Nanobody mutants against a Dictyobacter DUF4351 domain-containing protein

Target, the DUF4351 domain-containing protein: MPDNNYDELRNTWIYQEIQQHIQTQLQQQDREKQYQALYIIVQARFPRLLALVEQKATTTHNARQLQTLVIHVASARTEKEARRQLLDAASPS

Starting nanobody, with both chains numbered sequentially: QVQLQESGGGLVQPGGSLRLSCAASGSISSIISMGWYRQPPGKQREWVATINSEGRLFYADSVKGRFAISRDNAKNTVYLQMNDLKPEDTAVYYCNAAAVNALSWGQGTQVTVSS

This is the structural model for those sequences.
């Protein structure tokens, strides 16, 4: 078996591991940006709800789910409406 | 970028008072709200009070009536007047500033309420 075939497979595997790591870091950075946006909006508009926002930091919500929350909280007209949006997403099970 | 420096913490007896200060510097024109948070020993950080750019004041239920947040725009400083302090108020107090695309936190100042 030529050593070049094993080296190529190992290099391909290493390349794929690096690409996966970069993609994971980019997704984590995007999630953090959305979480920060949610935090900023809640602190400015409905700061009594910050405990619920911090519970989101302990869940495995992705960037898309957090962006949806940002839109809903930014559009909420009352604290009660914003609380409902955060509780629906923060509820266990 | 906003830099925050807290001061005014210390040791105080129950029933006493302290005033915390948070001086903001840097890109302060972008700030839309400032707040106070605290982390009691062995517990998670919790929100205490907020003042937004319109001057509206918000308080956690546990401190309402005892704490007062205020702002001196000329000094870019936010204050937390803490009255009728209780042992449960013992915590590291953090200042926070929210700007359009950034959150900034101070280093924290220790408040200890003990007899």
């Amino acid at each position: 078996m030529p050593d070049n075939n094993y080296d190529e497979l190992r290099n391909t595997w290493i390349y794929q591991e690096i690409q996966q790591h970069i993609q994971t870091q980019l997704q984590q950075q995007d999630r953090e940006k959305q979480y920060q946006a949610l935090y900023i909006i809640v602190q400015a508009r409905f700061p009594r709800l910050l405990a619920l926002v911090e519970q989101k930091a302990t869940t495995t919500h992705n960037a898309r789910q957090l962006q949806t929350l940002v839109i809903h909280v930014a559009s909420a007209r009352t604290e009660k409406e914003a609380r409902r949006q955060l509780l629906d997403a923060a509820s266990p099970s | 970028q906003v830099q925050l420096q807290e001061s005014g913490g210390g040791l105080v007896q129950p029933g006493g008072s302290l005033r915390l200060s948070c001086a903001a510097s840097g890109s302060i024109s972008s700030i839309i709200s400032m707040g106070w948070y605290r982390q009691p020993p062995g517990k998670q950080r919790e929100w205490v009070a907020t003042i937004n750019s319109e001057g509206r004041l918000f308080y956690a239920d546990s401190v309402k009536g005892r704490f007062a947040i205020s702002r001196d725009n000329a000094k870019n400083t936010v204050y937390l007047q803490m009255n009728d302090l209780k042992p449960e108020d013992t915590a590291v107090y953090y200042c926070n500033a929210a700007a359009v695309n950034a959150l900034s936190w101070g280093q924290g100042t220790q408040v200890t309420v003990s007899s």

All structures and effects described here were computed, with the predicted interfaces evaluated in place of any measurement.

Mutant 1. Replacing L with V at position 103, in the binder's CDR3, was predicted to weaken binding. Neither this mutant nor the starting design settled into a reliable pose, so contacts could not explain the difference.

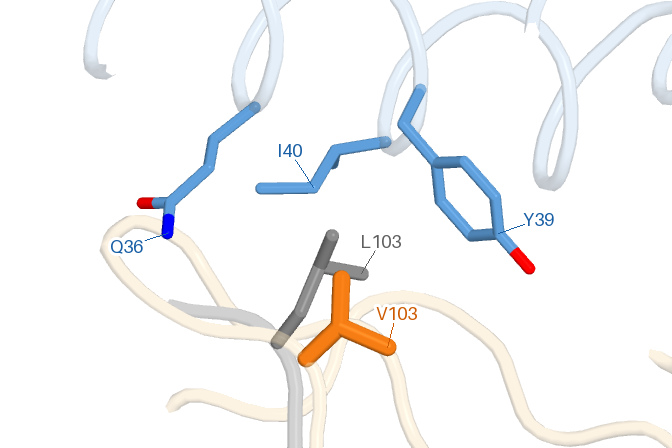
L to V at position 103 beside target Q36, Y39 and I40, with the old side chain gray, the new one orange and target residues blue. Here and below, any dashes link polar atoms that lie close in one sampled model; the text goes by what most predictions agree on, which may be fewer bonds.

Mutant 2. A to G at position 99, also in CDR3, weakened predicted binding. The placement on the target remained uncertain, leaving no contact to account for the loss. The starting design was kept.

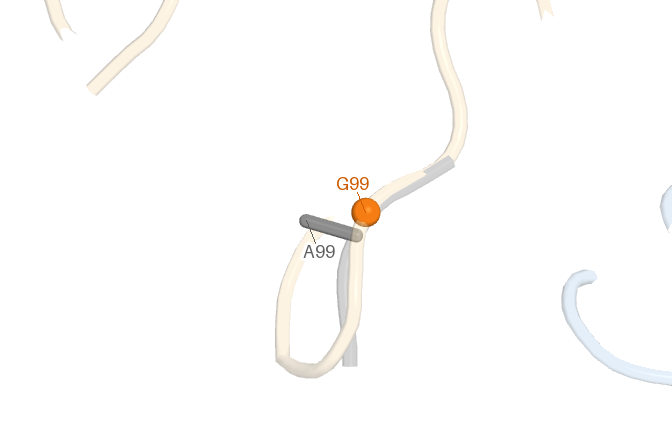
A to G at position 99, with no target residue close enough to draw.

Mutant 3. A to T at position 99 was predicted to strengthen binding. A credible pose now appeared, in which T99 only grazed target I40. So light a contact hardly explained the gain; the branched side chain may instead have steadied the loop. This became the best design so far.

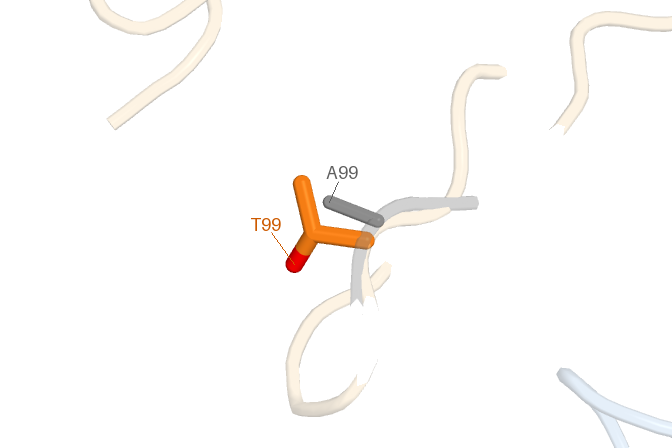
A to T at position 99, with no target residue within drawing range.

Mutant 4. With L to Y at position 103, predicted binding weakened sharply. L103 had rested against Q36, Y39 and I40 on a target helix, and the mutant had no dependable pose. The long aromatic side chain may have been too bulky for that patch. L103 stayed.

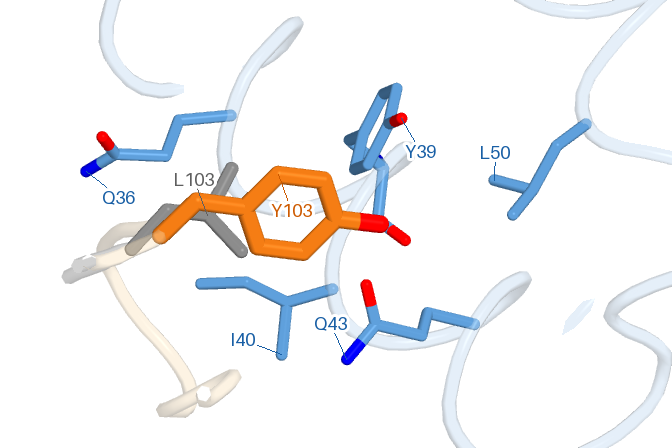
L to Y at position 103, with target Q36, Y39, I40, Q43 and L50.

Mutant 5. Three replacements, N to I at position 52 and F to L at position 58 in CDR2, plus L to R at position 103, were predicted to weaken binding greatly. N52 had hydrogen-bonded to the backbone of target A44, F58 had lain against target P47, and L103 had covered Y39 and I40. The pose became uncertain. Losing a polar group, losing a ring or putting charge on a hydrophobic patch could each have contributed, and all three replacements were dropped.

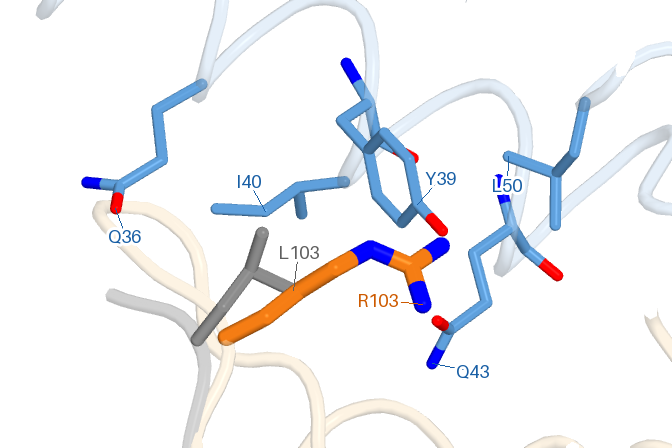
L to R at position 103, with target Q36, Y39, I40, Q43 and L50.

Mutant 6. S to T at position 33, in CDR1, caused a large weakening of predicted binding. S33 had formed a hydrogen bond with target Q43 and sat against A44. Threonine retains the hydroxyl, yet no clear pose survived, suggesting that its extra methyl group fitted poorly. S33 was retained.

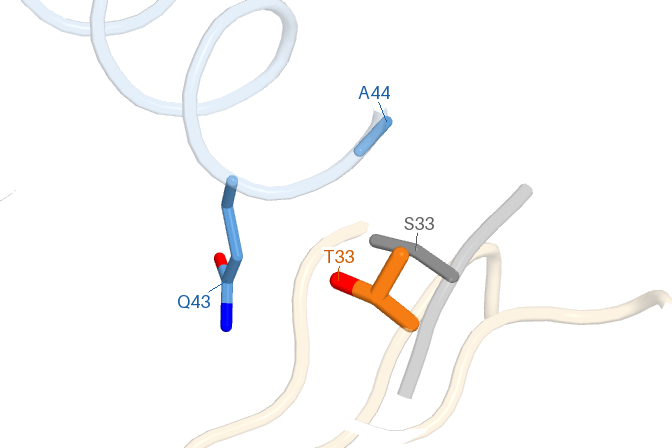
S to T at position 33, beside target Q43 and A44.

Mutant 7. Y to G at position 59 in CDR2 was combined with N to H at position 101 and L to M at position 103 in CDR3. Binding was predicted to weaken markedly. Y59 had only brushed target R48, the backbone of N101 had hydrogen-bonded to target Q36, and L103 had packed on the same helix. The mutant lacked a reliable pose, and no single replacement could be blamed. None was kept.

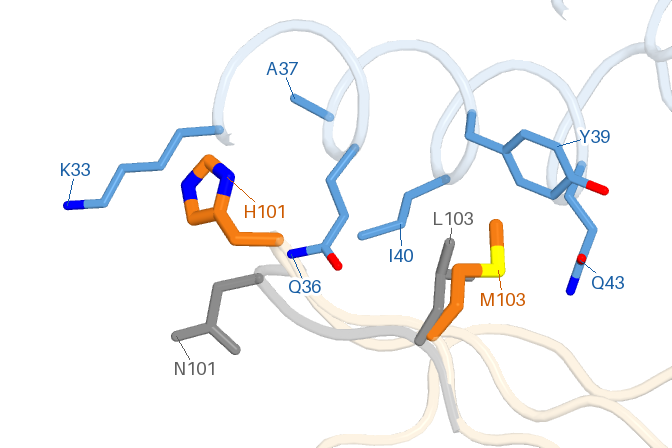
L to M at position 103 and N to H at position 101, with target residues including K33, Q36, Y39 and I40.

Mutant 8. N to T at position 96, at the base of CDR3, was predicted to weaken binding substantially. N96 had hydrogen-bonded to target Q43, the partner of binder S33 as well. With threonine the pose was no longer well defined, perhaps because its shorter side chain could not reach as the amide had. N96 stayed.

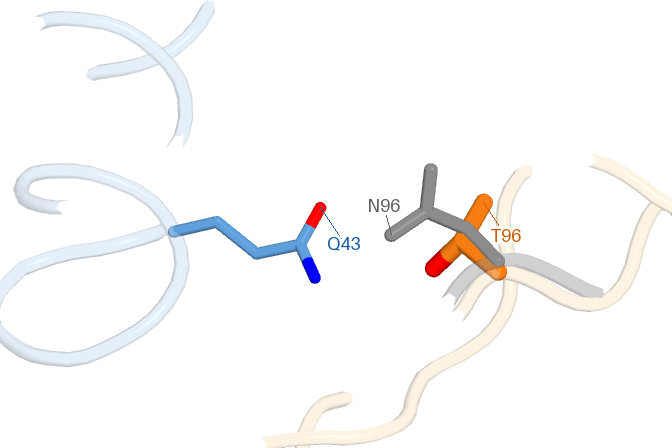
N to T at position 96, beside target Q43.

Mutant 9. After A to G at position 102 in CDR3, predicted binding was much weaker. A102 had made only glancing contact with target Q36 and I40, too little to explain why the pose was lost. Glycine may have made the loop too flexible. The replacement was discarded.

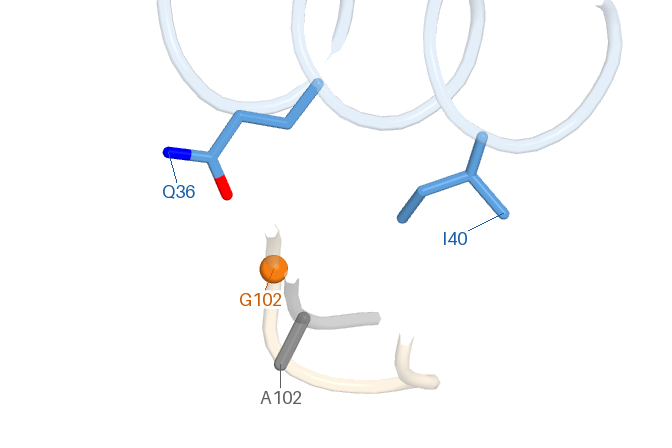
A to G at position 102, near target Q36 and I40.

Mutant 10. I to V at position 32 in CDR1, V to Y at position 100 in CDR3 and L to D at position 103 together weakened predicted binding severely. Binder I32 had skimmed target I40 and A44, and V100 had skimmed I40. No trustworthy pose remained. Putting a carboxylate where L103 had packed on Y39 and I40 was a plausible cause, though it was not isolated. The set was rejected.

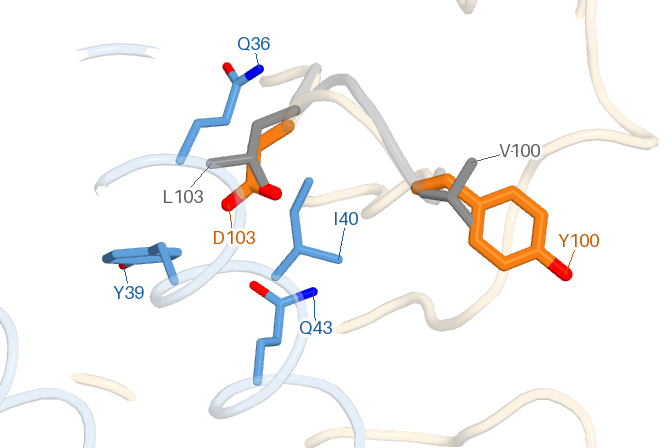
L to D at position 103 and V to Y at position 100, with target Q36, Y39, I40 and Q43.

Mutant 11. N to V at position 96 was predicted to weaken binding considerably. Valine's side chain cannot make the hydrogen bond to target Q43, and the pose again became uncertain. Together with the threonine result, this suggested that the site needed the amide's reach or tolerated branching poorly. N96 was kept.

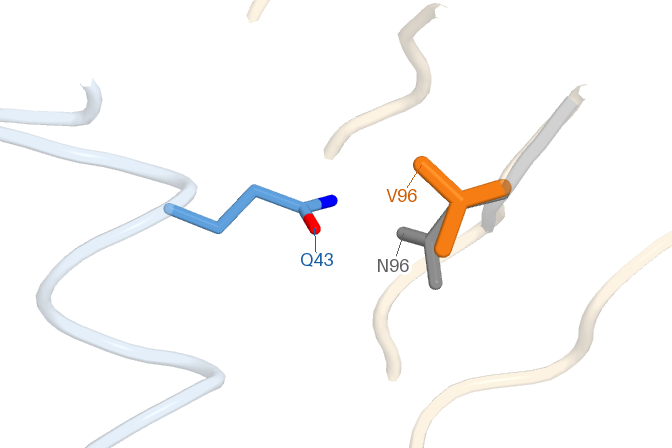
N to V at position 96, beside target Q43.

Mutant 12. V to W at position 100 was predicted to strengthen binding greatly. Where valine had just grazed target I40, tryptophan lay against E17, I18 and H21 on another target helix, hydrogen-bonded to H21, and used its backbone to bond to Q25. In CDR2, N52 gained packing on target I14, S53 met W13, and E54 hydrogen-bonded to the W13 backbone, while binder W105 lost contact with target Y39. The broad indole ring appeared to anchor a second patch of interface. This became the best design so far.

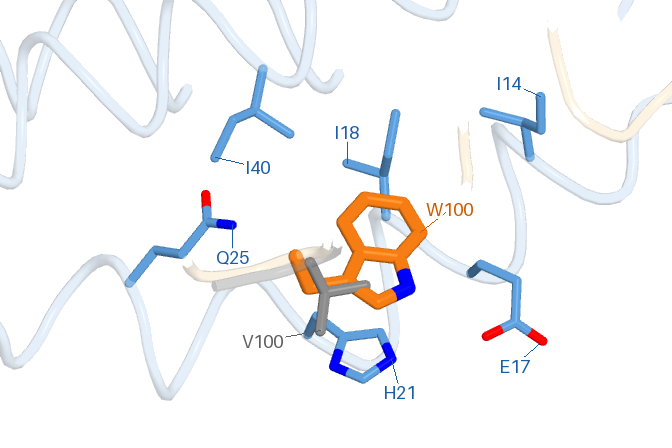
V to W at position 100, with target I14, E17, I18, H21, Q25 and I40.

Mutant 13. With N to D at position 52, predicted binding weakened drastically. N52 had packed on target I14 and hydrogen-bonded to the A44 backbone, and the mutant had no convincing pose. Aspartate is similar in shape but charged, and cannot donate a hydrogen bond to a backbone carbonyl, so the neutral amide probably mattered. N52 stayed.

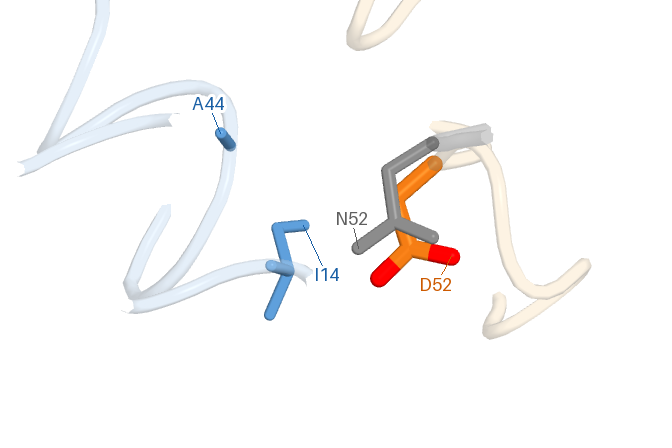
N to D at position 52, beside target I14 and A44.

Mutant 14. W to S at position 100 was predicted to weaken binding heavily. Serine kept only a faint contact with target I40, much as valine had. The contacts with E17, I18, H21 and Q25 vanished, as did the CDR2 contacts gained with tryptophan, supporting the idea that the large ring held this patch together. W100 was retained.

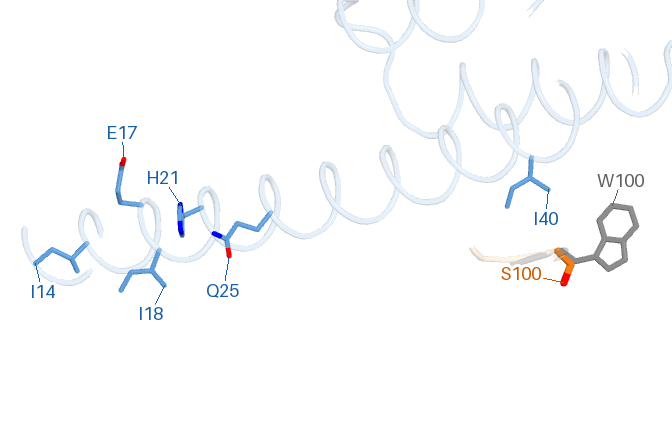
W to S at position 100, with target I14, E17, I18, H21, Q25 and I40.

Mutant 15. R to N at position 56 and Y to F at position 59, both in CDR2, along with L to V at position 103, strengthened predicted binding. Position 56 had no lasting target contact before or after, and F59 brushed target R48 as tyrosine had. V103 still packed on target Y39 and I40 but no longer on Q36. These contacts did not explain the gain, and no one replacement could be credited, particularly as V103 alone had weakened predicted binding in the starting design. All three were carried into the best design so far.

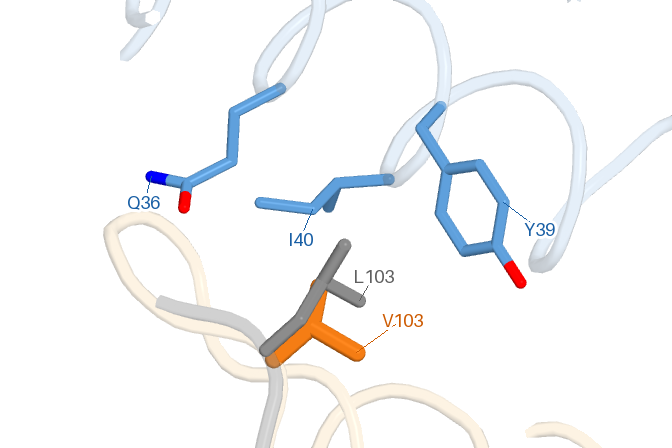
L to V at position 103, beside target Q36, Y39 and I40.

Mutant 16. S to V at position 33 was predicted to weaken binding. Valine packed on target Q43 and A44, but the hydrogen bond to Q43 was gone, and binder T50 also lost contact with that residue. Since threonine had fared poorly too, the site seemed to suit a small, unbranched side chain with a hydroxyl. S33 stayed.

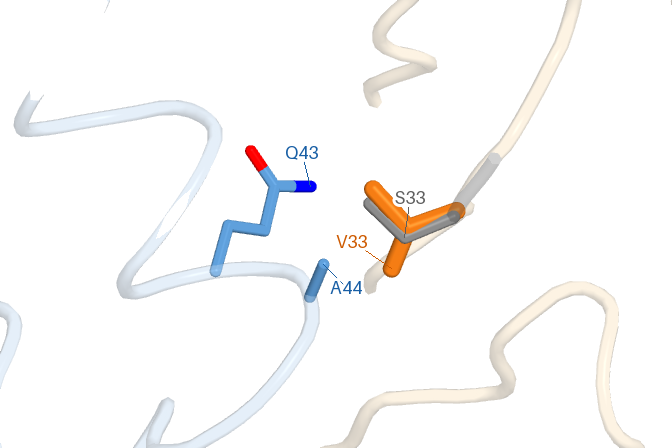
S to V at position 33, beside target Q43 and A44.

Mutant 17. S to T at position 33, with N to V at position 52 and E to Y at position 54, left predicted binding far weaker. E54 had packed on target T12, W13 and I14 and hydrogen-bonded to the backbone of the last two, as suits a carboxylate near the start of a helix. S33 and N52 had bonded to target Q43 and A44, respectively. The pose was lost, but T33 alone had done that earlier, so the other replacements' shares were unknown. None was adopted.

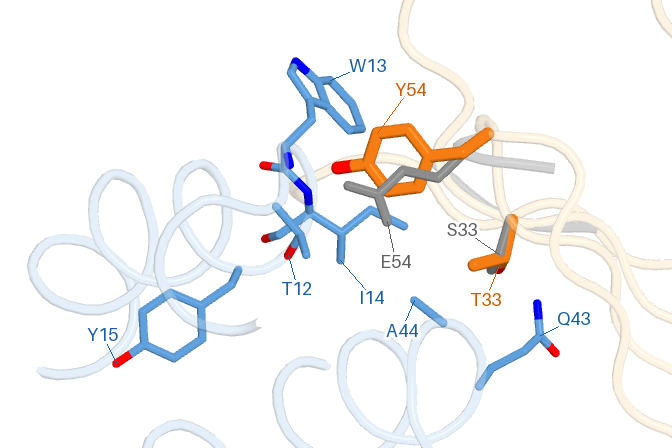
E to Y at position 54 and S to T at position 33, with target residues including T12, W13, I14, Q43 and A44.

Mutant 18. I to V at position 32 left predicted binding essentially unchanged. Isoleucine had packed on target I40, whereas valine touched I14 and I40 only lightly, suggesting that the extra carbon contributed little. I32 was kept.

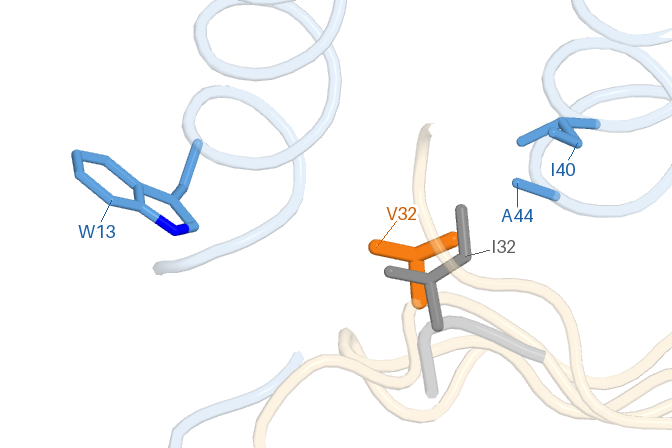
I to V at position 32, near target W13, I40 and A44.

The best design overall was mutant 15, carrying N56, F59, T99, W100 and V103. It was predicted to bind far more strongly than the start, with moderate confidence in its modelled interface.

Final nanobody: QVQLQESGGGLVQPGGSLRLSCAASGSISSIISMGWYRQPPGKQREWVATINSEGNLFFADSVKGRFAISRDNAKNTVYLQMNDLKPEDTAVYYCNAATWNAVSWGQGTQVTVSS

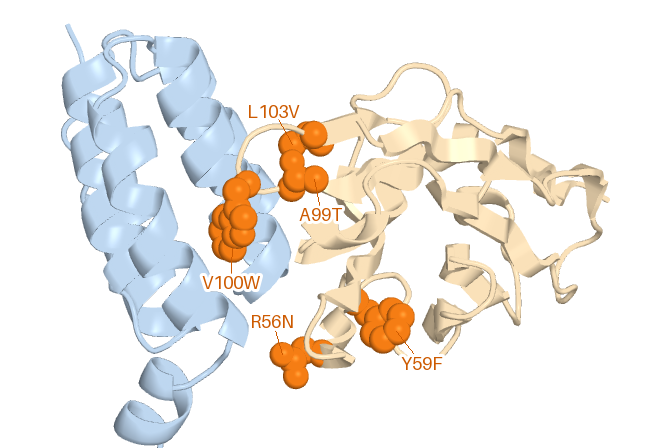
The final complex, with the target pale blue, the binder pale orange and side chains that differ from the start as orange spheres.

Against this target, the predictions favored tryptophan at binder position 100, lying on target E17, I18 and H21. They also favored precisely sized polar side chains nearby: S33 bonding to target Q43, N96 to Y39 and Q43, and N52 to the A44 backbone. Target Y39 and I40 suited a modest aliphatic residue at binder position 103, and I40 accepted isoleucine or valine at position 32. Threonine was preferred at position 99, possibly for loop shape.

Other modelled contacts were never tested individually. Binder E54 bonded to the backbone of target W13 and I14, and the N101 backbone to Q36. Binder Y37 bonded to target Y39 and Q43, while W47, T50 and F58 gathered around target P47.

The predictions argued against a small residue at binder position 100, branched side chains at 33 or 96, aspartate at 52, glycine at 99 or 102, and tyrosine at 103. Charge at 103 also looked unfavorable, although it was only tried alongside other replacements.